Nanobody substitutions against an Rrf2 family regulator

The target is an Rrf2 family transcriptional regulator from Enterobacteriaceae.

Target sequence: MIIASRHEAAFEILCALNSTDITPVSELTIKTGRCNSAIEQVMSPLRRAGLVESLRGPGGGYRMTRPLTQINVSDLINALDTNHVNKRNTGLLAALMPQIQLTPLSDLADRLASAGGAA

Starting nanobody, numbered sequentially along the chain: QVQLQESGGGLVQPGGSLRLSCAASGDINSLYFVGWYRQAPGHQRELVAVKLASGDTRYTESVKGRFTISRDNARKMVYLQMNSLKPEDTAVYYCNALRIAKGFPFRPNADYWGQGTQVTVSS

The two are predicted to dock like this:
């Protein structure tokens, strides 16, 4: 299994970023329930991969460099697991991984929002 | 599209209570976040409370234990119950929602904002 808690954190953070504006880290801590240091640990590799950009100073924070519709599961995995060679998947998982990797993150976020909307 | 309209603001004494309402039109069941921001004169807008699609609620520290966000999907309403109000709570309060892009063809993420409602806490 190559999905870890850092991948879940990165997914939640990308979903919490505003669509048009810089999102301050203070908003991200509230929206995700994660502390500043946990957010920064995830943001560093995302920034290196070009998925987010940062702005320093008052009014600073993070924003996505492209829409969530244009970020796939493989983009997230590759950003976070630069030192991981793809683990050997066999059987059912090997058959499913290519389709999972091409799934846009927006699709996953929409499914989660729809599943939880009844609450 | 989602449209948001706030109501329920007003003048209240310290220690008093107000309930803000946000009427939403459109498909609110696909909203990833719903929440309340506020902006006091001379300050940047700040997030006050958020309700996630999971049902979890989160608050900025200064309002914890005093404010409660809730959502009524049947009536397409988002509420902010504000108790034990202090002068520092004086601000314009904005309802906000974030829809994550969905469908085919894909639509971009969209923030939706109400026009704001004034809350003034003074004696």
């Amino acid at each position: 299994m190559i999905i870890a808690s850092r991948h879940e954190a990165a997914f939640e953070i990308l979903c919490a970023l505003n669509s048009t504006d810089i999102t301050p880290v203070s908003e991200l801590t509230i929206k995700t329930g994660r502390c500043n240091s946990a957010i920064e640990q995830v943001m560093s590799p995302l920034r290196r991969a070009g998925l987010v950009e940062s702005l320093r100073g008052p009014g600073g924070g993070y924003r996505m460099t492209r829409p969530l519709t244009q970020i796939n599961v493989s983009d997230l995995i590759n950003a976070l697991d630069t030192n991981h060679v793809n683990k050997r998947n066999t059987g059912l998982l090997a058959a499913l991984m290519p389709q999972i990797q091409l799934t846009p993150l927006s699709d996953l976020a929409d499914r989660l929002a729809s599943a939880g909307g009844a609450a | 599209q989602v449209q948001l309209q706030e109501s329920g603001g007003g003048l209240v004494q310290p220690g008093g209570s107000l309930r803000l309402s946000c009427a939403a039109s459109g498909d609110i069941n696909s909203l990833y976040f719903v929440g309340w921001y506020r902006q006091a004169p001379g300050h940047q807008r700040e997030l006050v409370a958020v309700k996630l699609a999971s049902g979890d609620t989160r608050y900025t520290e200064s309002v914890k234990g005093r404010f409660t966000i809730s959502r009524d999907n049947a009536r397409k309403m988002v509420y902010l119950q504000m108790n034990s109000l202090k002068p520092e709570d004086t601000a314009v309060y904005y309802c906000n929602a974030l829809r994550i892009a969905k469908g085919f063809p894909f639509r971009p993420n969209a923030d939706y904002w109400g026009q704001g409602t004034q809350v003034t806490v003074s004696s």

All structures, and all verdicts on whether binding rises, falls or holds, are computed rather than measured.

Step 1. The binder's R58, in CDR2, lies against target I30, T32 and G33 and hydrogen-bonds to the backbone of target K31. Its A101, in CDR3, grazes target T69 and S106. What does R58K/A101Y do?

Result: Computed binding goes down, and the starting nanobody remains the parent sequence. The variant cannot be placed reliably on the target. Lysine may fail to reproduce arginine's contacts, or tyrosine may crowd position 101.

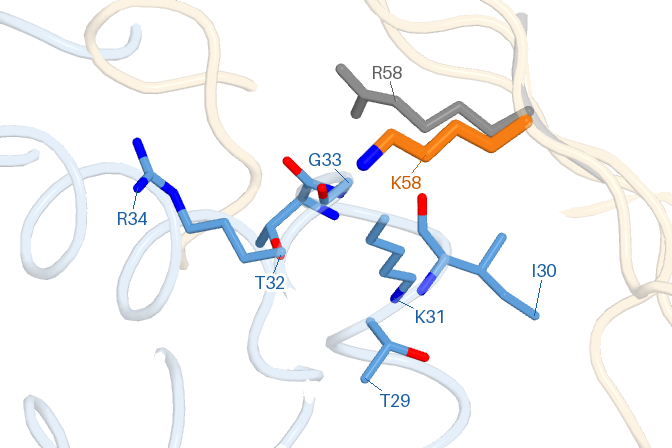
R58K overlaid on the parent's pose near target I30, K31, T32 and G33, with the old side chain gray, the new one orange and target residues blue. Only one of the repeated predictions is pictured each time, with dashes for its possible hydrogen bonds; only those that persist from model to model count as bonds in the text.

Step 2. In CDR1, Y32 rests on target C15, while A110 in CDR3 just reaches target S19. How does Y32L/A110E fare?

Result: It is predicted to bind better and becomes the parent sequence. L32 keeps target C15 and adds A109 and A113. The binder's E110 has no stable contact, and its I100 loses target L68. Leucine plausibly suits this small nonpolar patch of helical residues, though the substitutions are not tested separately.

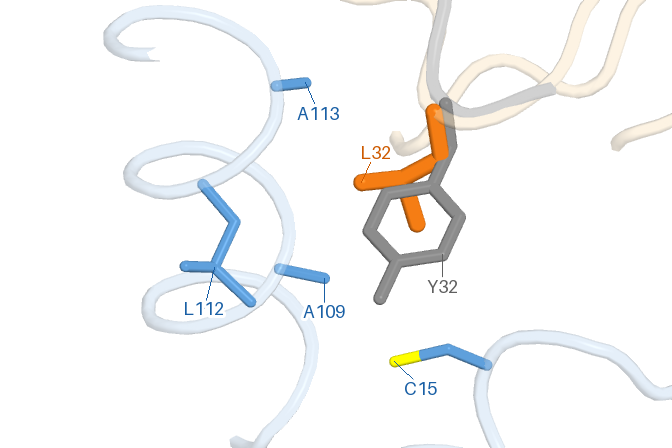
Y32L beside target C15, A109, L112 and A113.

Step 3. Within CDR2, A53 sits on target A113, and R58 meets target I30 and G33 while hydrogen-bonding to the K31 backbone. What follows from A53L/R58Y?

Result: Computed binding drops sharply, and the pair is discarded. There is no dependable model of the complex. Leucine may be too large for position 53, or tyrosine a poor replacement for the flexible, charged arginine.

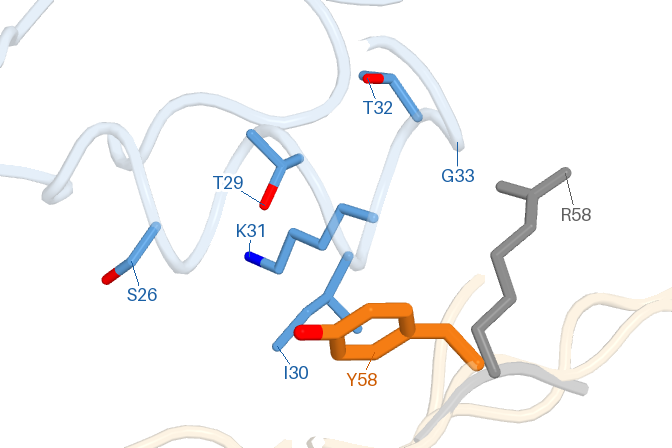
R58Y overlaid on the parent's pose near target I30, K31 and G33.

Step 4. The CDR1 residue L32 contacts target C15, A109 and A113, and its neighbor F33 contacts target A16 and K31. What happens with L32Y/F33Y?

Result: The variant is predicted to bind worse, so the parent sequence stands. Its placement is uncertain, but two bulky rings with polar hydroxyls may fit these largely nonpolar contacts less well.

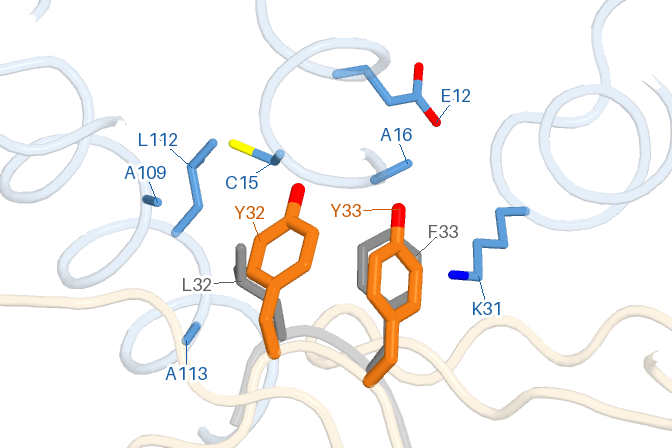
L32Y/F33Y with target C15, A16, K31, A109 and A113.

Step 5. In CDR3, A101 lightly brushes target T69 and S106, as P108 does target S19 and T20. How does A101Y/P108F compare?

Result: Computed binding falls, and neither substitution is kept. No reliable binding geometry emerges to explain why. The aromatic rings may lack room, or losing proline may loosen the loop.

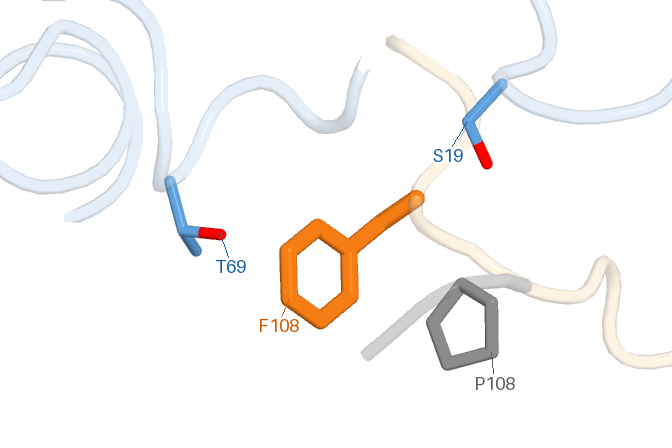
P108F overlaid on the parent's pose near target S19 and T69.

Step 6. A53 in CDR2 rests against target A113, and L98 in CDR3 skims target C15. What is the effect of A53T/L98V?

Result: This pair is predicted to bind far worse and is dropped. Its contacts cannot be assigned with confidence. As in step 3, position 53 gains bulk, which suggests limited space there, although valine could also be responsible.

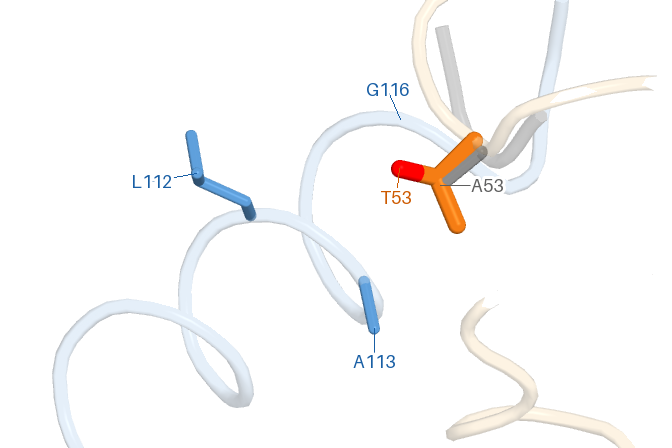
A53T beside target L112, A113 and G116.

Step 7. The binder's R58 engages target I30, G33 and the K31 backbone, while K102 in CDR3 lies against target D110. What does R58Y/K102E do?

Result: Computed binding goes down steeply, leaving the parent sequence unchanged. The variant has no trustworthy pose. Glutamate would be expected to repel target D110, and removing the binder's arginine may add to the cost.

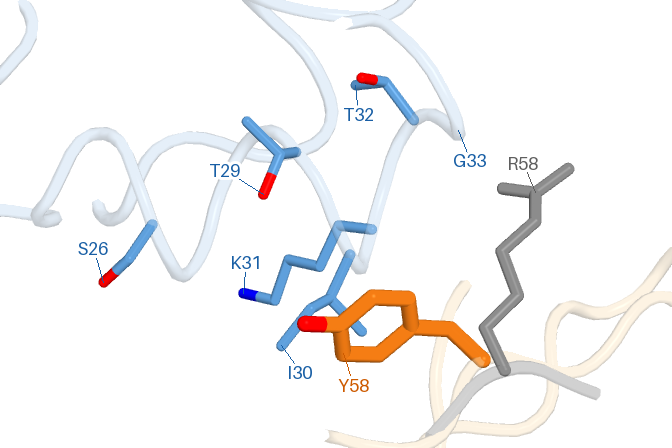
R58Y overlaid on the parent's pose beside target S26 and T29 through G33.

Step 8. N29 in CDR1 makes only glancing contact with target A113, as does R107 in CDR3 with target P67. Where does N29M/R107K leave binding?

Result: Computed binding is about the same, and the parent sequence is retained. M29 still only grazes target A113, and K107 has no lasting contact. Both positions probably contribute little to the interface.

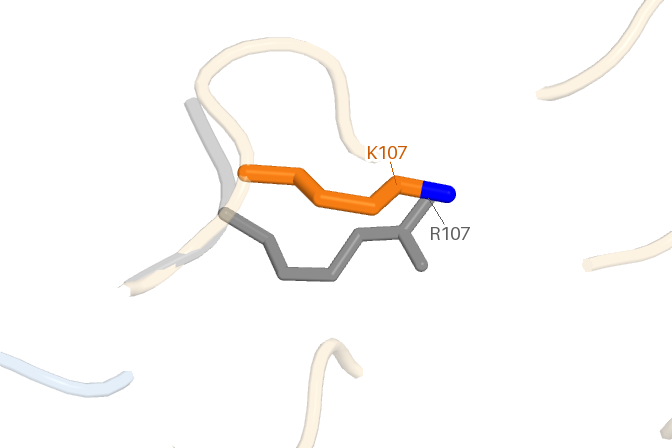
R107K, with no target residue close enough to be drawn.

Step 9. In CDR1, L31 just reaches target A113, while L32 sits against target C15, A109 and A113. How does L31M/L32K fare?

Result: It is predicted to bind much worse and is set aside. Without a reliable pose the cause is uncertain, but placing a charged lysine on a nonpolar patch is a likely penalty.

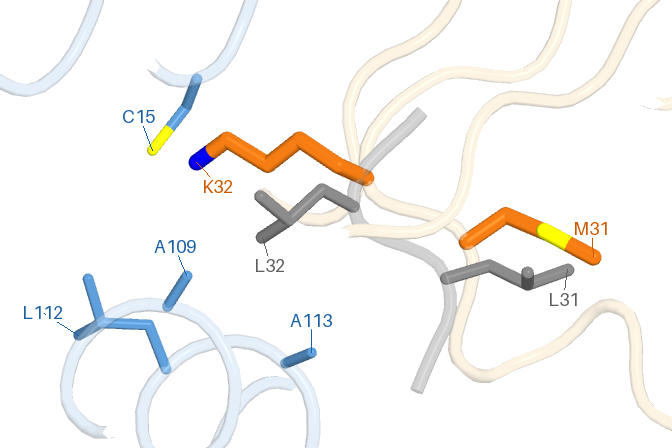
L31M/L32K near target C15, A109, L112 and A113.

Step 10. The binder's F33 rests on target A16 and K31, and its E110 has no stable partner on the target. What comes of F33Y/E110A?

Result: Computed binding declines, so the parent sequence stays. Y33 keeps both of phenylalanine's contacts, A110 grazes target N18, and the binder's L32 loses target A113. The added hydroxyl may shift CDR1, though the return to alanine at 110 could also matter.

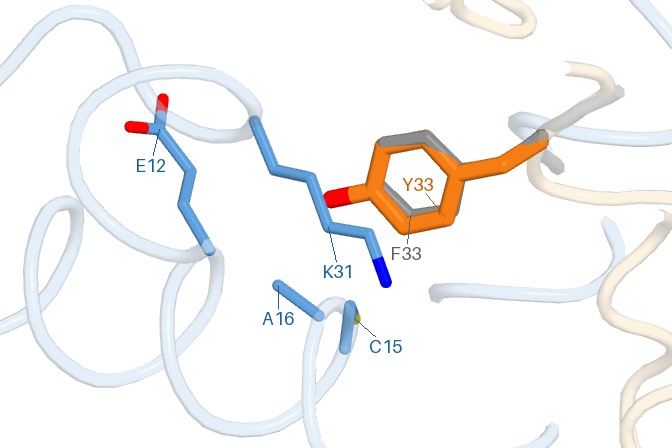
F33Y with target E12, C15, A16 and K31.

Step 11. L31 in CDR1 brushes target A113, and R99 in CDR3 makes no consistent contact. What happens with L31I/R99K?

Result: Computed binding goes up, and both substitutions enter the parent sequence. I31 still only brushes target A113, and K99 has no steady partner, while the binder's R58 gains packing against target K31. These contacts do not clearly explain the gain, which may come from a subtle change in loop shape.

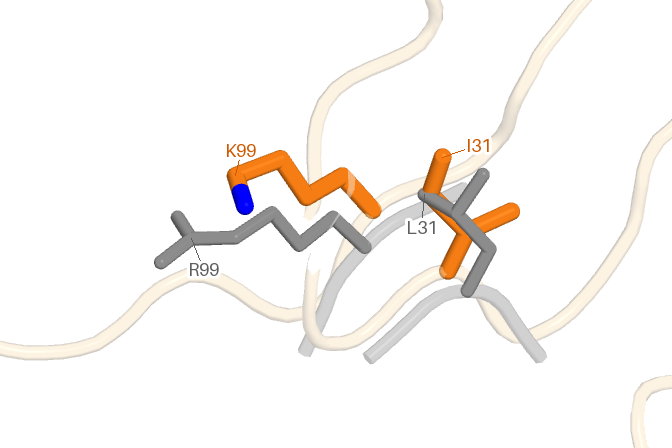
L31I/R99K, with no target residue near enough to be drawn.

Step 12. F33 in CDR1 contacts target A16 and K31, and L52 in CDR2 skims that same lysine. What does F33Y/L52F do?

Result: The variant is predicted to bind far worse and is not kept. Both new rings lie against target K31, and Y33 hydrogen-bonds to target N18 and K31 but leaves A16. Gains elsewhere include a salt bridge from framework R45 to target D21. However, binder R58 loses target G33 and its bond to the K31 backbone, and binder D111 loses its bond to target N18. The new polar contacts apparently fail to repay those disturbed.

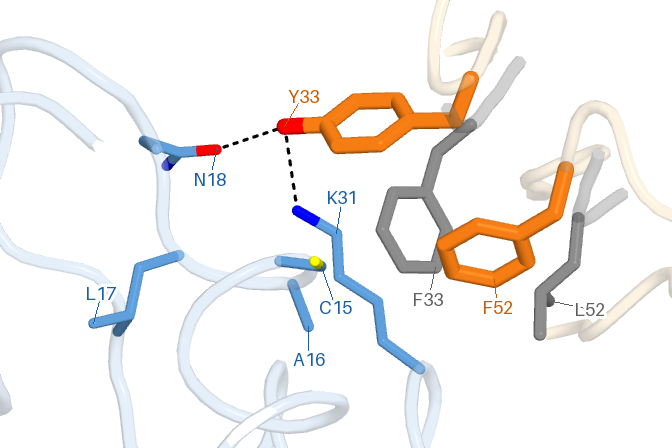
F33Y/L52F near target A16, N18 and K31.

Step 13. S54 in CDR2 has no persistent contact, while P108 in CDR3 now rests on target T20. How does S54D/P108I compare?

Result: Computed binding goes down, and the parent sequence stands. D54 grazes target G116, and I108 lies on target P67 instead of T20. The binder's R58 and N109 gain hydrogen bonds to the backbones of target T32 and L17, respectively, but R58 stops packing against target K31. An unpaired charge or a looser CDR3 could account for the decline.

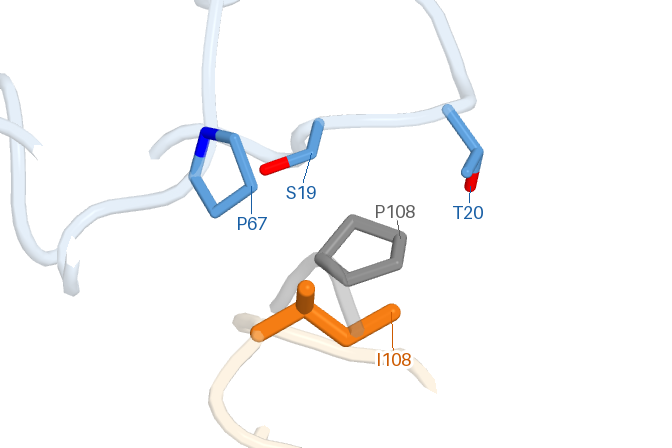
P108I with target S19, T20 and P67.

Step 14. F33 in CDR1 lies against target A16 and K31, and L98 in CDR3 now also contacts target A16. What is the effect of F33M/L98N?

Result: The pair is predicted to bind better and is carried forward. M33 keeps target A16 and K31, while N98 nestles against target N18, hydrogen-bonding to its side chain and backbone. Binder L32 gains target N18, V50 gains target K31, and A53 moves from target A113 to L112. Binder R58 and K102 lose packing on target G33 and D110, respectively. Asparagine's amide seems well matched to the polar loop, and flexible methionine may ease the fit, but their shares cannot be separated.

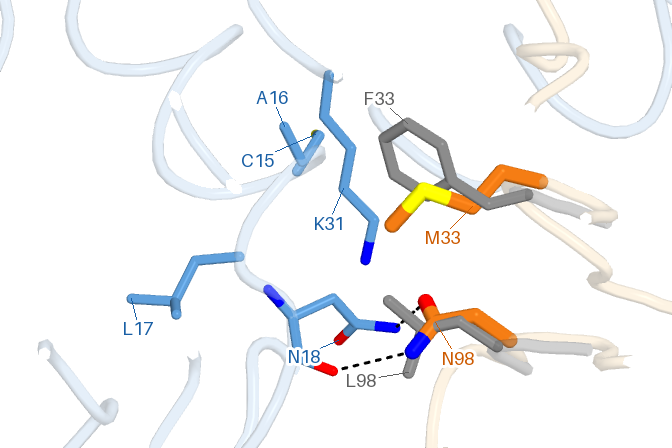
F33M/L98N beside target C15, A16, L17, N18 and K31.

Step 15. Y59 in CDR2 only just meets target I30, and D111 in CDR3 grazes target S19. What follows from Y59L/D111T?

Result: Computed binding falls, and both substitutions are dropped. L59 still skims target I30, and T111 brushes target N18 and D21. Binder E110 gains hydrogen bonds to target S19, and A53 regains target A113. Target N18, however, loses its bonds to binder N98 and its contact with L32, which probably outweighs those gains.

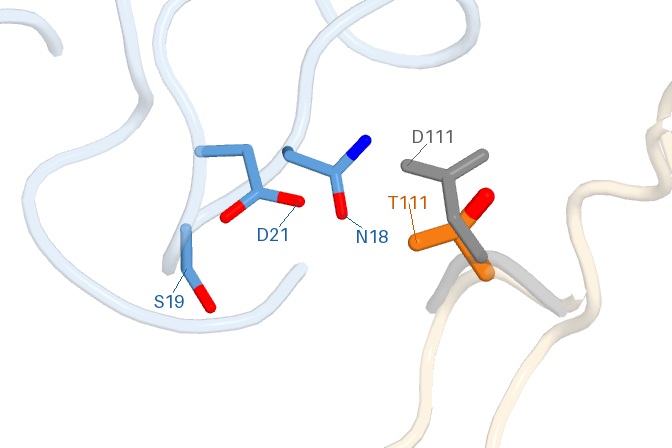
D111T near target N18, S19 and D21.

Step 16. The binder's M33 sits on target A16 and K31, while its D111 lightly touches target S19. How does M33Y/D111N fare?

Result: It is predicted to bind far worse, and the parent sequence is retained. Y33 packs against and hydrogen-bonds to target K31 but loses A16. N111 bonds to target D21, and binder A53 regains target A113. Meanwhile, framework Y37 loses its bond to target K31, and target N18 loses its contact with binder L32 and its backbone bond to N98. Tyrosine may disturb these neighboring interactions, though D111N could contribute.

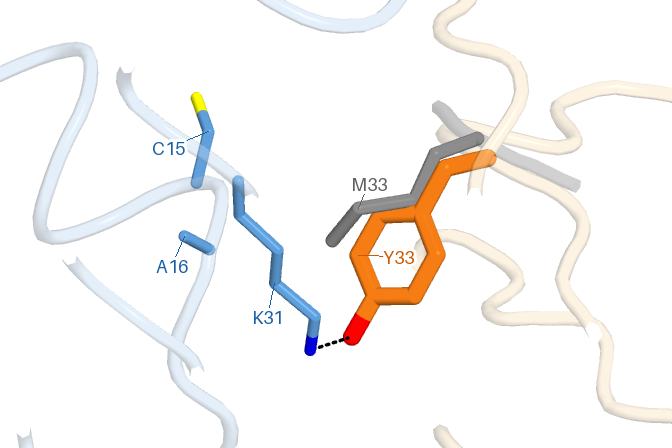
M33Y with target C15, A16 and K31.

The best design comes from step 14. It carries L31I/Y32L/F33M/L98N/R99K/A110E and is predicted to bind far better than the starting nanobody, with a confidently modelled interface.

Final sequence: QVQLQESGGGLVQPGGSLRLSCAASGDINSILMVGWYRQAPGHQRELVAVKLASGDTRYTESVKGRFTISRDNARKMVYLQMNSLKPEDTAVYYCNANKIAKGFPFRPNEDYWGQGTQVTVSS

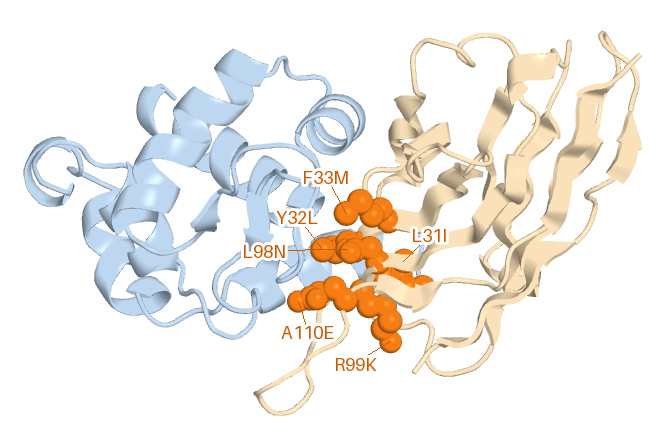
The whole final complex, with the target pale blue, the binder pale orange and side chains that differ from the start as orange spheres.

For this target, the predictions favor nonpolar, nonaromatic side chains at two CDR1 positions: leucine at 32 against target C15, N18 and A109, and methionine at 33 against target A16 and K31. Beside them, they favor polar CDR3 partners for the target's loop. N98 and the backbone of K99 hydrogen-bond to target N18, and E110 lies against target N18 and S19. Because the substitutions come in pairs, each individual preference is an inference.

Unchanged residues carry much of the remaining modelled interface. Binder Y37 hydrogen-bonds to target E27 and K31, while L47, V50 and R58 cover the same helix. Small A53 meets target L112, hydrophobic I100 rests on target S106, A109 and D110, and P108 contacts target P67. Target D110 also takes a hydrogen bond from binder S30 and a salt bridge from K102, and framework N73 bonds to the backbone of target G117.

The predictions disfavor pairs that put lysine at binder position 32, glutamate at 102, a larger residue at 53, or tyrosine at 33 or 101, as well as those that replace R58, P108 or D111. They favor preserving the nonpolar fit and the bonds to target N18 over adding hydrogen bonds at their expense.